# Shaping a minibinder against a RelE/StbE family toxin

A phenylalanine, flanked by small alanines, marks one end of a mostly helical site on our target, an addiction module RelE/StbE family toxin from Sphingomonas. From there, leucines and an isoleucine lead to a tryptophan on a strand, with charged residues alongside.

Target sequence: MTLPLVWTDDATRNLLEIADYIAPRNFAAAQRLIAAIRHAAETLPDHPYLYRPGRVAGTREAVIHPNYILVYQVTTTIEILAILHARQRYP

Starting binder, 70 residues: NEEDEKPIREWTATYNRLMATAGKFLKKELKAEANGEVNYEYGGVTASQVKEQMEFMTTLLIEQLEVKAQ

This is the structural model for those sequences.
């Protein structure tokens, strides 16, 4: 049994903004990053606890790319909360 | 209603820019493929992969719009 995967407003906005920033500068890098983020997110229903506990209690963090982190939470769903640049302040 | 639609309009503009960029890439790749050329400049990213990633992001955006339209 796998948990449903849900993207929050914030995470969807984060993905679009990151992709919009990178794509004009290096289109292939943007596509590979989007694919890596999607892959990590879609792996989570089968492996909810694969990645480390996050800096915010109740969350987990997947390092997607050396500079990008996917923040998620496991309840009755897998909820993608944010996609961050590694140097970005969070919370 | 208040201006809750502003974030959606900003995402739409961002999304449209991404689609335009992807369109330019796809046009170049289709021409290369039609000529039997191989373009290694993009590290093996194919037109099919670009299309798939754009469909993914489109699906996410649509899901957010449907939630807010309730």
């Amino acid at each position: 049994m796998t948990l449903p995967l849900v993207w929050t407003d914030d995470a969807t906005r984060n993905l679009l903004e990151i992709a919009d920033y990178i794509a004009p500068r290096n289109f292939a890098a943007a596509q590979r990053l989007i694919a890596a983020i999607r892959h990590a997110a879609e792996t989570l229903p089968d492996h909810p606890y694969l990645y480390r506990p996050g800096r915010v209690a109740g969350t987990r963090e997947a390092v997607i790319h050396p500079n990008y982190i996917l923040v998620y939470q496991v309840t009755t769903t897998i909820e993608i909360l944010a996609i961050l640049h590694a140097r970005q302040r969070y919370p | 209603n208040e201006e809750d639609e502003k974030p959606i309009r900003e995402w739409t503009a961002t999304y449209n820019r991404l689609m335009a960029t992807a369109g330019k890439f796809l046009k170049k790749e289709l021409k290369a493929e039609a000529n039997g050329e191989v373009n290694y400049e993009y590290g093996g990213v194919t037109a099919s992969q670009v299309k798939e990633q754009m469909e993914f992001m489109t699906t996410l955006l649509i899901e957010q719009l449907e939630v807010k339209a309730q």

The binder meets this site with two helices and a loop. All structures here, and all gains and losses in binding, are computed rather than measured. Each round edits the best design so far and is compared with it.

## Round 1: R17P + A22I

In binder helix 1, R17 forms a salt bridge with target D20, while A22 grazes target F27. Once R17P + A22I is introduced, the predicted interaction weakens, and the pair is dropped. No reliable bound structure emerges. Proline is a plausible culprit, since it removes the charge and lacks the backbone NH a helix needs.

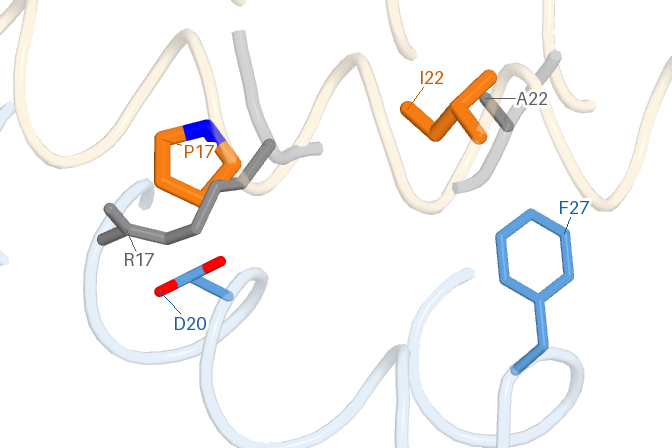
R17P + A22I near target D20 and F27, with old side chains gray, new ones orange and target residues blue. Throughout, dashed lines are the polar contacts of just the one model drawn; a bond that most other predictions lack is treated as absent in the text.

## Round 2: Q53R + M57D

In binder helix 2, Q53 rests against target I34 and A35, and M57 against target L15, L16 and I34. The computed verdict on Q53R + M57D is much worse binding, so the starting design stays. The variant cannot be placed with confidence, but burying aspartate against hydrophobic residues is probably costly.

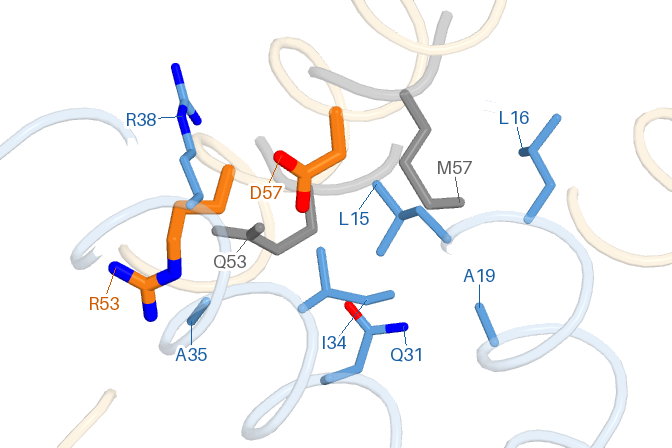
Q53R + M57D laid onto the earlier design's pose, near target L15, L16, I34 and A35.

## Round 3: W11T + V67R

Binder W11, in helix 1, lies against target D9, R13 and L16; binder V67, in helix 2, has no consistent partner. W11T + V67R greatly boosts predicted affinity, and both edits carry forward.

Binder R67 forms a salt bridge with target D9 and a hydrogen bond to the backbone of target W7, while the small T11 only brushes target R13 and L16. Arginine's new bonds offer a likely explanation, though removing tryptophan's bulk may also help.

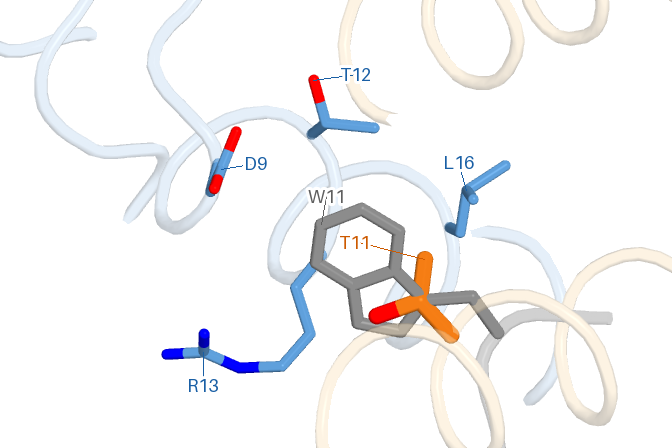
W11T beside target D9, T12, R13 and L16.

## Round 4: R67F

An aromatic ring replaces the binder arginine that links target D9 and W7. With R67F in place, the modelled interaction weakens, so arginine stays. Phenylalanine finds no lasting contact. This single edit suggests that the position rewards charge and hydrogen bonding over bulk.

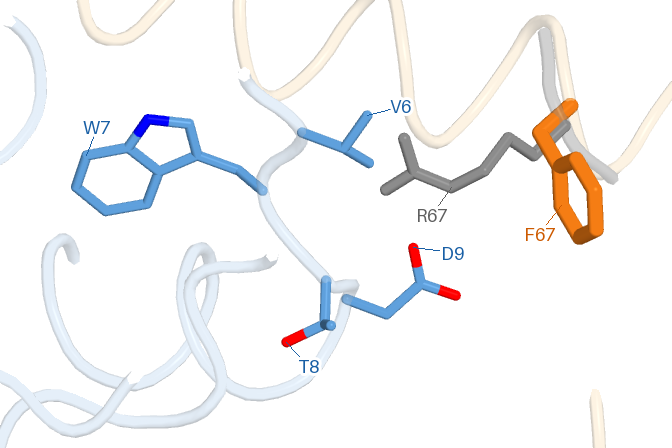
R67F beside target V6, W7, T8 and D9.

## Round 5: Q53F

Binder Q53 currently touches target Q31, I34 and A35. The predicted verdict on Q53F is improved binding, and the edit joins the best design so far. The ring settles among target A19, F27, A30, Q31 and I34. The small alanines probably leave a nonpolar hollow that phenylalanine fills better than glutamine.

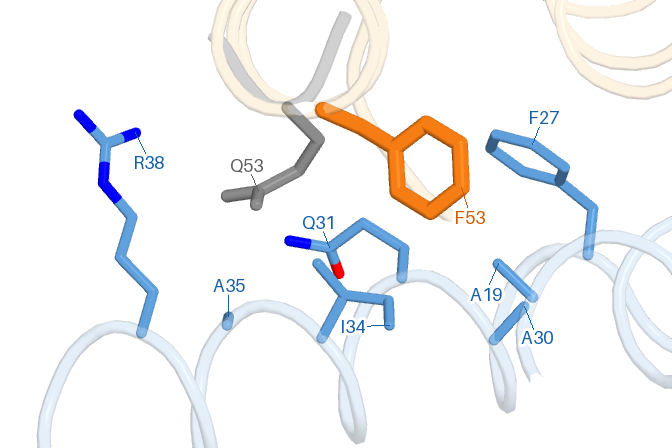
Q53F among target A19, F27, A30, Q31 and I34.

## Round 6: V50A + Q64R

Along binder helix 2, V50 contacts target F27 and Q64 contacts target D9. V50A + Q64R compromises predicted affinity and is set aside. Binder R64 adds a salt bridge to target D9, and A50 still reaches target F27. Alanine may cover that ring less well, or another positive charge may crowd binder R67 and K68.

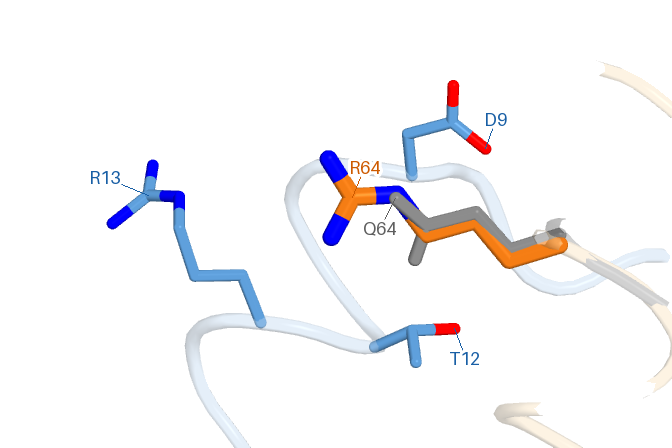
Q64R near target D9, T12 and R13.

## Round 7: V45H + R67W

V45, in the binder's loop, leans on target F27, A28 and Q31, while binder R67 bonds to target W7 and D9. Once V45H + R67W is made, the computed interaction weakens, and neither edit is kept. Histidine retains only target F27, and tryptophan has no stable partner. Losing arginine could suffice, as round 4 shows, so histidine's share is unclear.

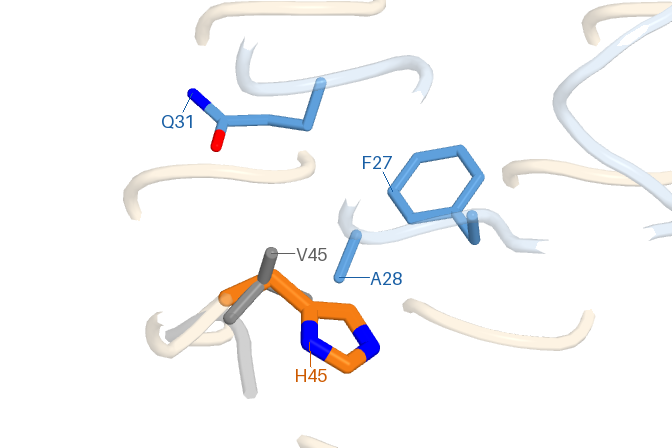
V45H beside target F27, A28 and Q31.

## Round 8: T14K + F53I

Binder T14, in helix 1, meets target L16, E17 and D20; binder F53 occupies the hollow beside target F27. The verdict on T14K + F53I is roughly steady predicted binding, leaving the best design so far unchanged.

Lysine keeps threonine's partners, while isoleucine touches target Q31, I34 and A35 but misses A19, F27 and A30. Lysine near acidic residues might offset poorer packing, or both edits might be nearly neutral.

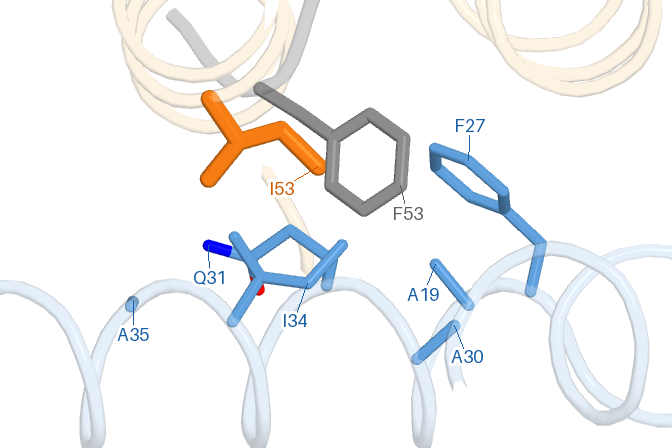
F53I with target F27, Q31, I34 and A35.

## Round 9: A22W + Q49M

Binder A22 sits against target F27, and binder Q49, in helix 2, against target Q31. A22W + Q49M severely compromises expected affinity and is discarded.

Methionine keeps target Q31, and tryptophan spreads over target A23, F27, A30 and Q31. However, binder F53 loses target F27, and binder T21 loses target A23 and P24. The large ring may be displacing useful packing.

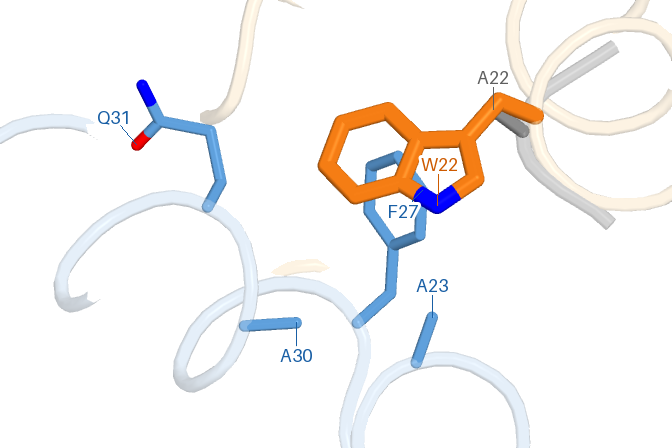
A22W near target A23, F27, A30 and Q31.

## Round 10: F53W + L61Q

Binder F53 lies between target F27 and I34, while L61, farther along helix 2, skims target T12. After F53W + L61Q, the predicted interaction weakens, and the pair is dropped. Tryptophan keeps the old partners except target A30, and glutamine just brushes target L16. Either ring size or the lost leucine could be responsible.

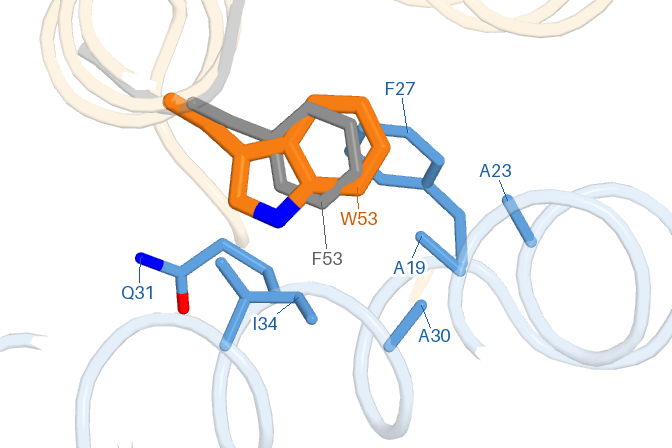
F53W among target A19, F27, A30, Q31 and I34.

## Round 11: T11E + Y15I

In binder helix 1, T11 lightly touches target R13 and L16, and Y15 rests on target L16. The computed verdict on T11E + Y15I is worsened binding, so neither carries forward. Both new side chains reach target L16, but glutamate gains no salt bridge with target R13. Binder T14 loses target E17 and binder M57 loses target L15, suggesting a less favorable seating of the helices.

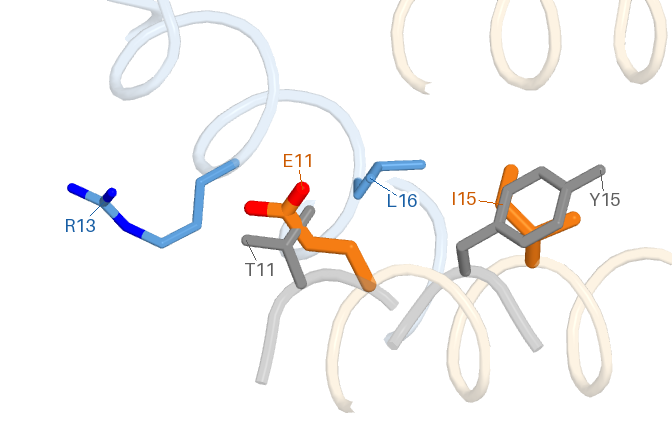
T11E + Y15I beside target R13 and L16.

## Round 12: L60V + K68R

In binder helix 2, L60 contacts target W7 and K68 pairs with target D9. L60V + K68R essentially spares predicted affinity, and the best design so far stands. Valine touches target W7, T12 and L15, and arginine preserves the salt bridge. Each edit conserves its position's chemistry, which probably explains the tolerance.

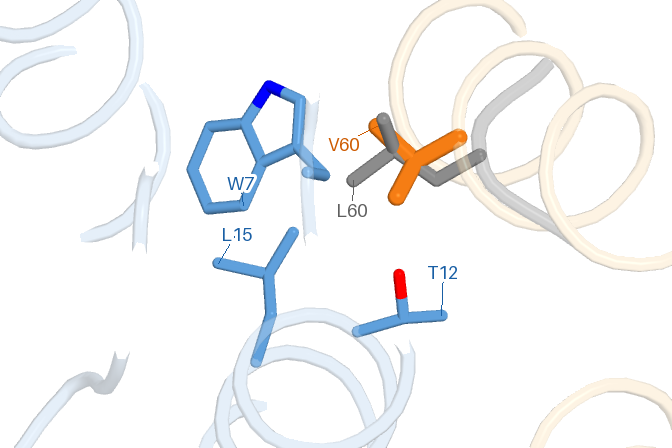
L60V near target W7, T12 and L15.

## Round 13: F53W

Tryptophan alone now replaces binder F53, which contacts target A19, F27, A30, Q31 and I34. Once F53W is introduced, the modelled interaction weakens, so phenylalanine remains.

Tryptophan keeps those partners and even donates a hydrogen bond to the backbone of target A30. Yet binder V45 loses target F27, and binder Q49 loses target Q31. The larger ring seems to fit at its neighbors' expense.

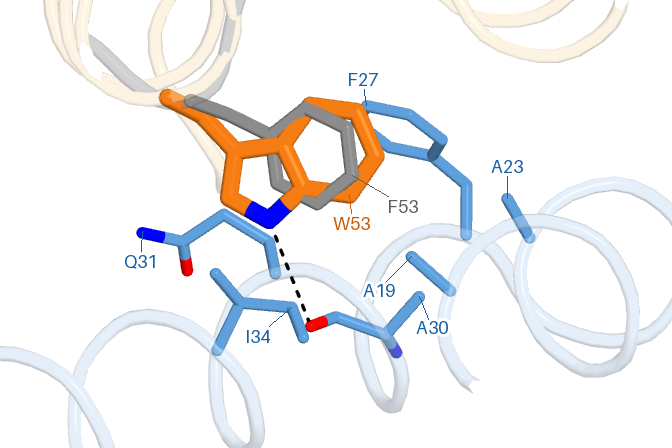
F53W with target A19, A23, F27, A30, Q31 and I34.

## Round 14: F25V + Q64Y

Binder F25, in helix 1, lies against target F27, and binder Q64 against target D9. The predicted verdict on F25V + Q64Y is improved binding, and both edits carry forward.

Each keeps its partner, and binder T11 now sits more firmly against target R13. These contacts do little to explain the gain. Valine may ease crowding, or tyrosine may cover more surface, but neither is tested alone.

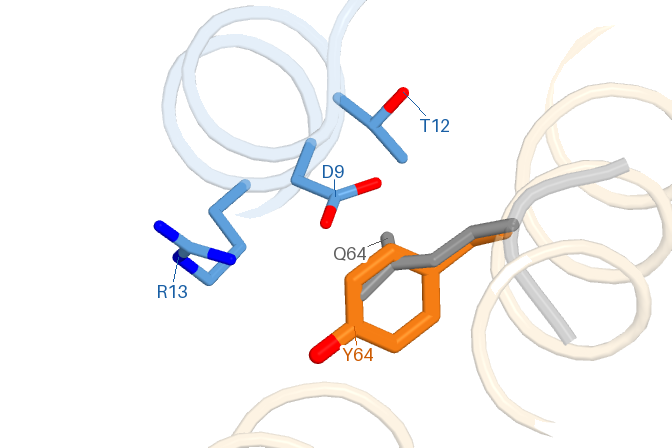
Q64Y near target D9, T12 and R13.

## Round 15: A22V + V25L

Binder A22 and V25 both touch target F27, and each is enlarged here. A22V + V25L lowers computed affinity and is not kept. Both still contact that ring, and binder F53 picks up target A19, so the contacts reveal no clear cause. Limited room is one inference, consistent with rounds 1, 9 and 14.

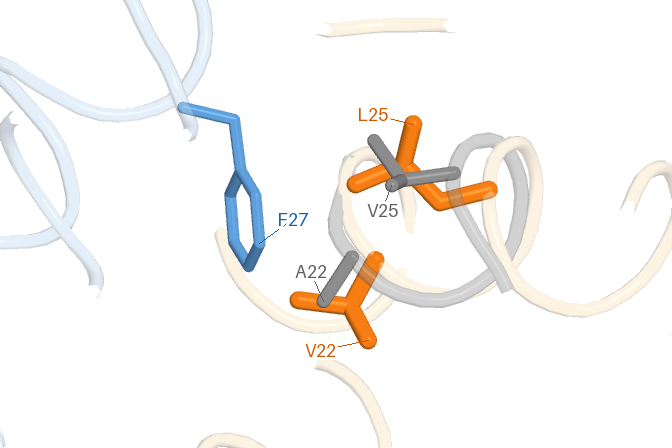
A22V + V25L beside target F27.

## Round 16: Q49D

Binder Q49, which rests against target Q31, becomes shorter and acidic. With Q49D introduced, the predicted interaction persists about unaltered, and glutamine is retained. Aspartate still reaches target Q31, although binder F53 loses target A30. This position appears to accept either polar side chain.

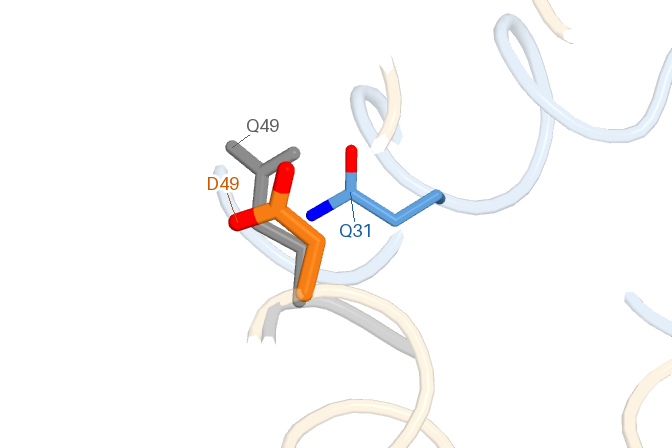
Q49D beside target Q31.

## Round 17: F56E + R67W

Binder F56, in helix 2, nestles among target W7, L15, I34 and R38, while binder R67 holds target D9 and the W7 backbone. The computed verdict on F56E + R67W is much worse binding, and both edits are rejected.

Glutamate scarcely reaches target I34, and tryptophan lies against target T8 and D9 without arginine's bonds. The fall exceeds those in the other rounds that replace binder R67, suggesting an added cost for putting a charge in the hydrophobic patch.

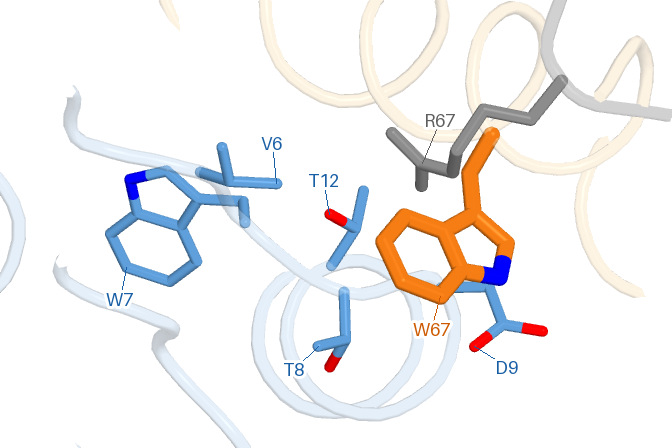
R67W near target W7, T8, D9 and T12.

## What this target wants from a binder

The best design overall comes from round 14. It carries W11T + F25V + Q53F + Q64Y + V67R and is predicted to bind far better than the start.

Final sequence: NEEDEKPIRETTATYNRLMATAGKVLKKELKAEANGEVNYEYGGVTASQVKEFMEFMTTLLIEYLERKAQ

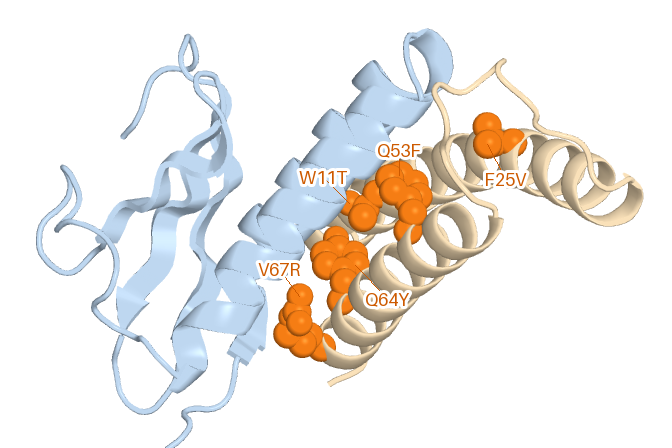
The final complex, with the target pale blue, the binder pale orange and side chains that differ from the start as orange spheres.

The predictions favor a hydrophobic face on binder helix 2, where F53, F56, M57 and L60 cover target W7, L15, L16, F27 and I34. At binder position 53, single edits place phenylalanine above both glutamine and tryptophan, while isoleucine holds level in the company of T14K.

They also favor positive charges facing the target's aspartates. Binder R67, which engages target D9 and the W7 backbone, has the clearest support. Binder R17 pairs with target D20, and either lysine or arginine appears to serve at binder position 68.

Around target F27, the favored design uses small nonpolar side chains, binder A22 and V25. These preferences, like those for binder T11 and Y64, rest on paired edits.

The predictions argue against aromatic replacements for binder R67. With less certainty, because those edits come in pairs, they also discourage acidic residues at binder positions 56 and 57, proline at 17 and extra bulk at 22.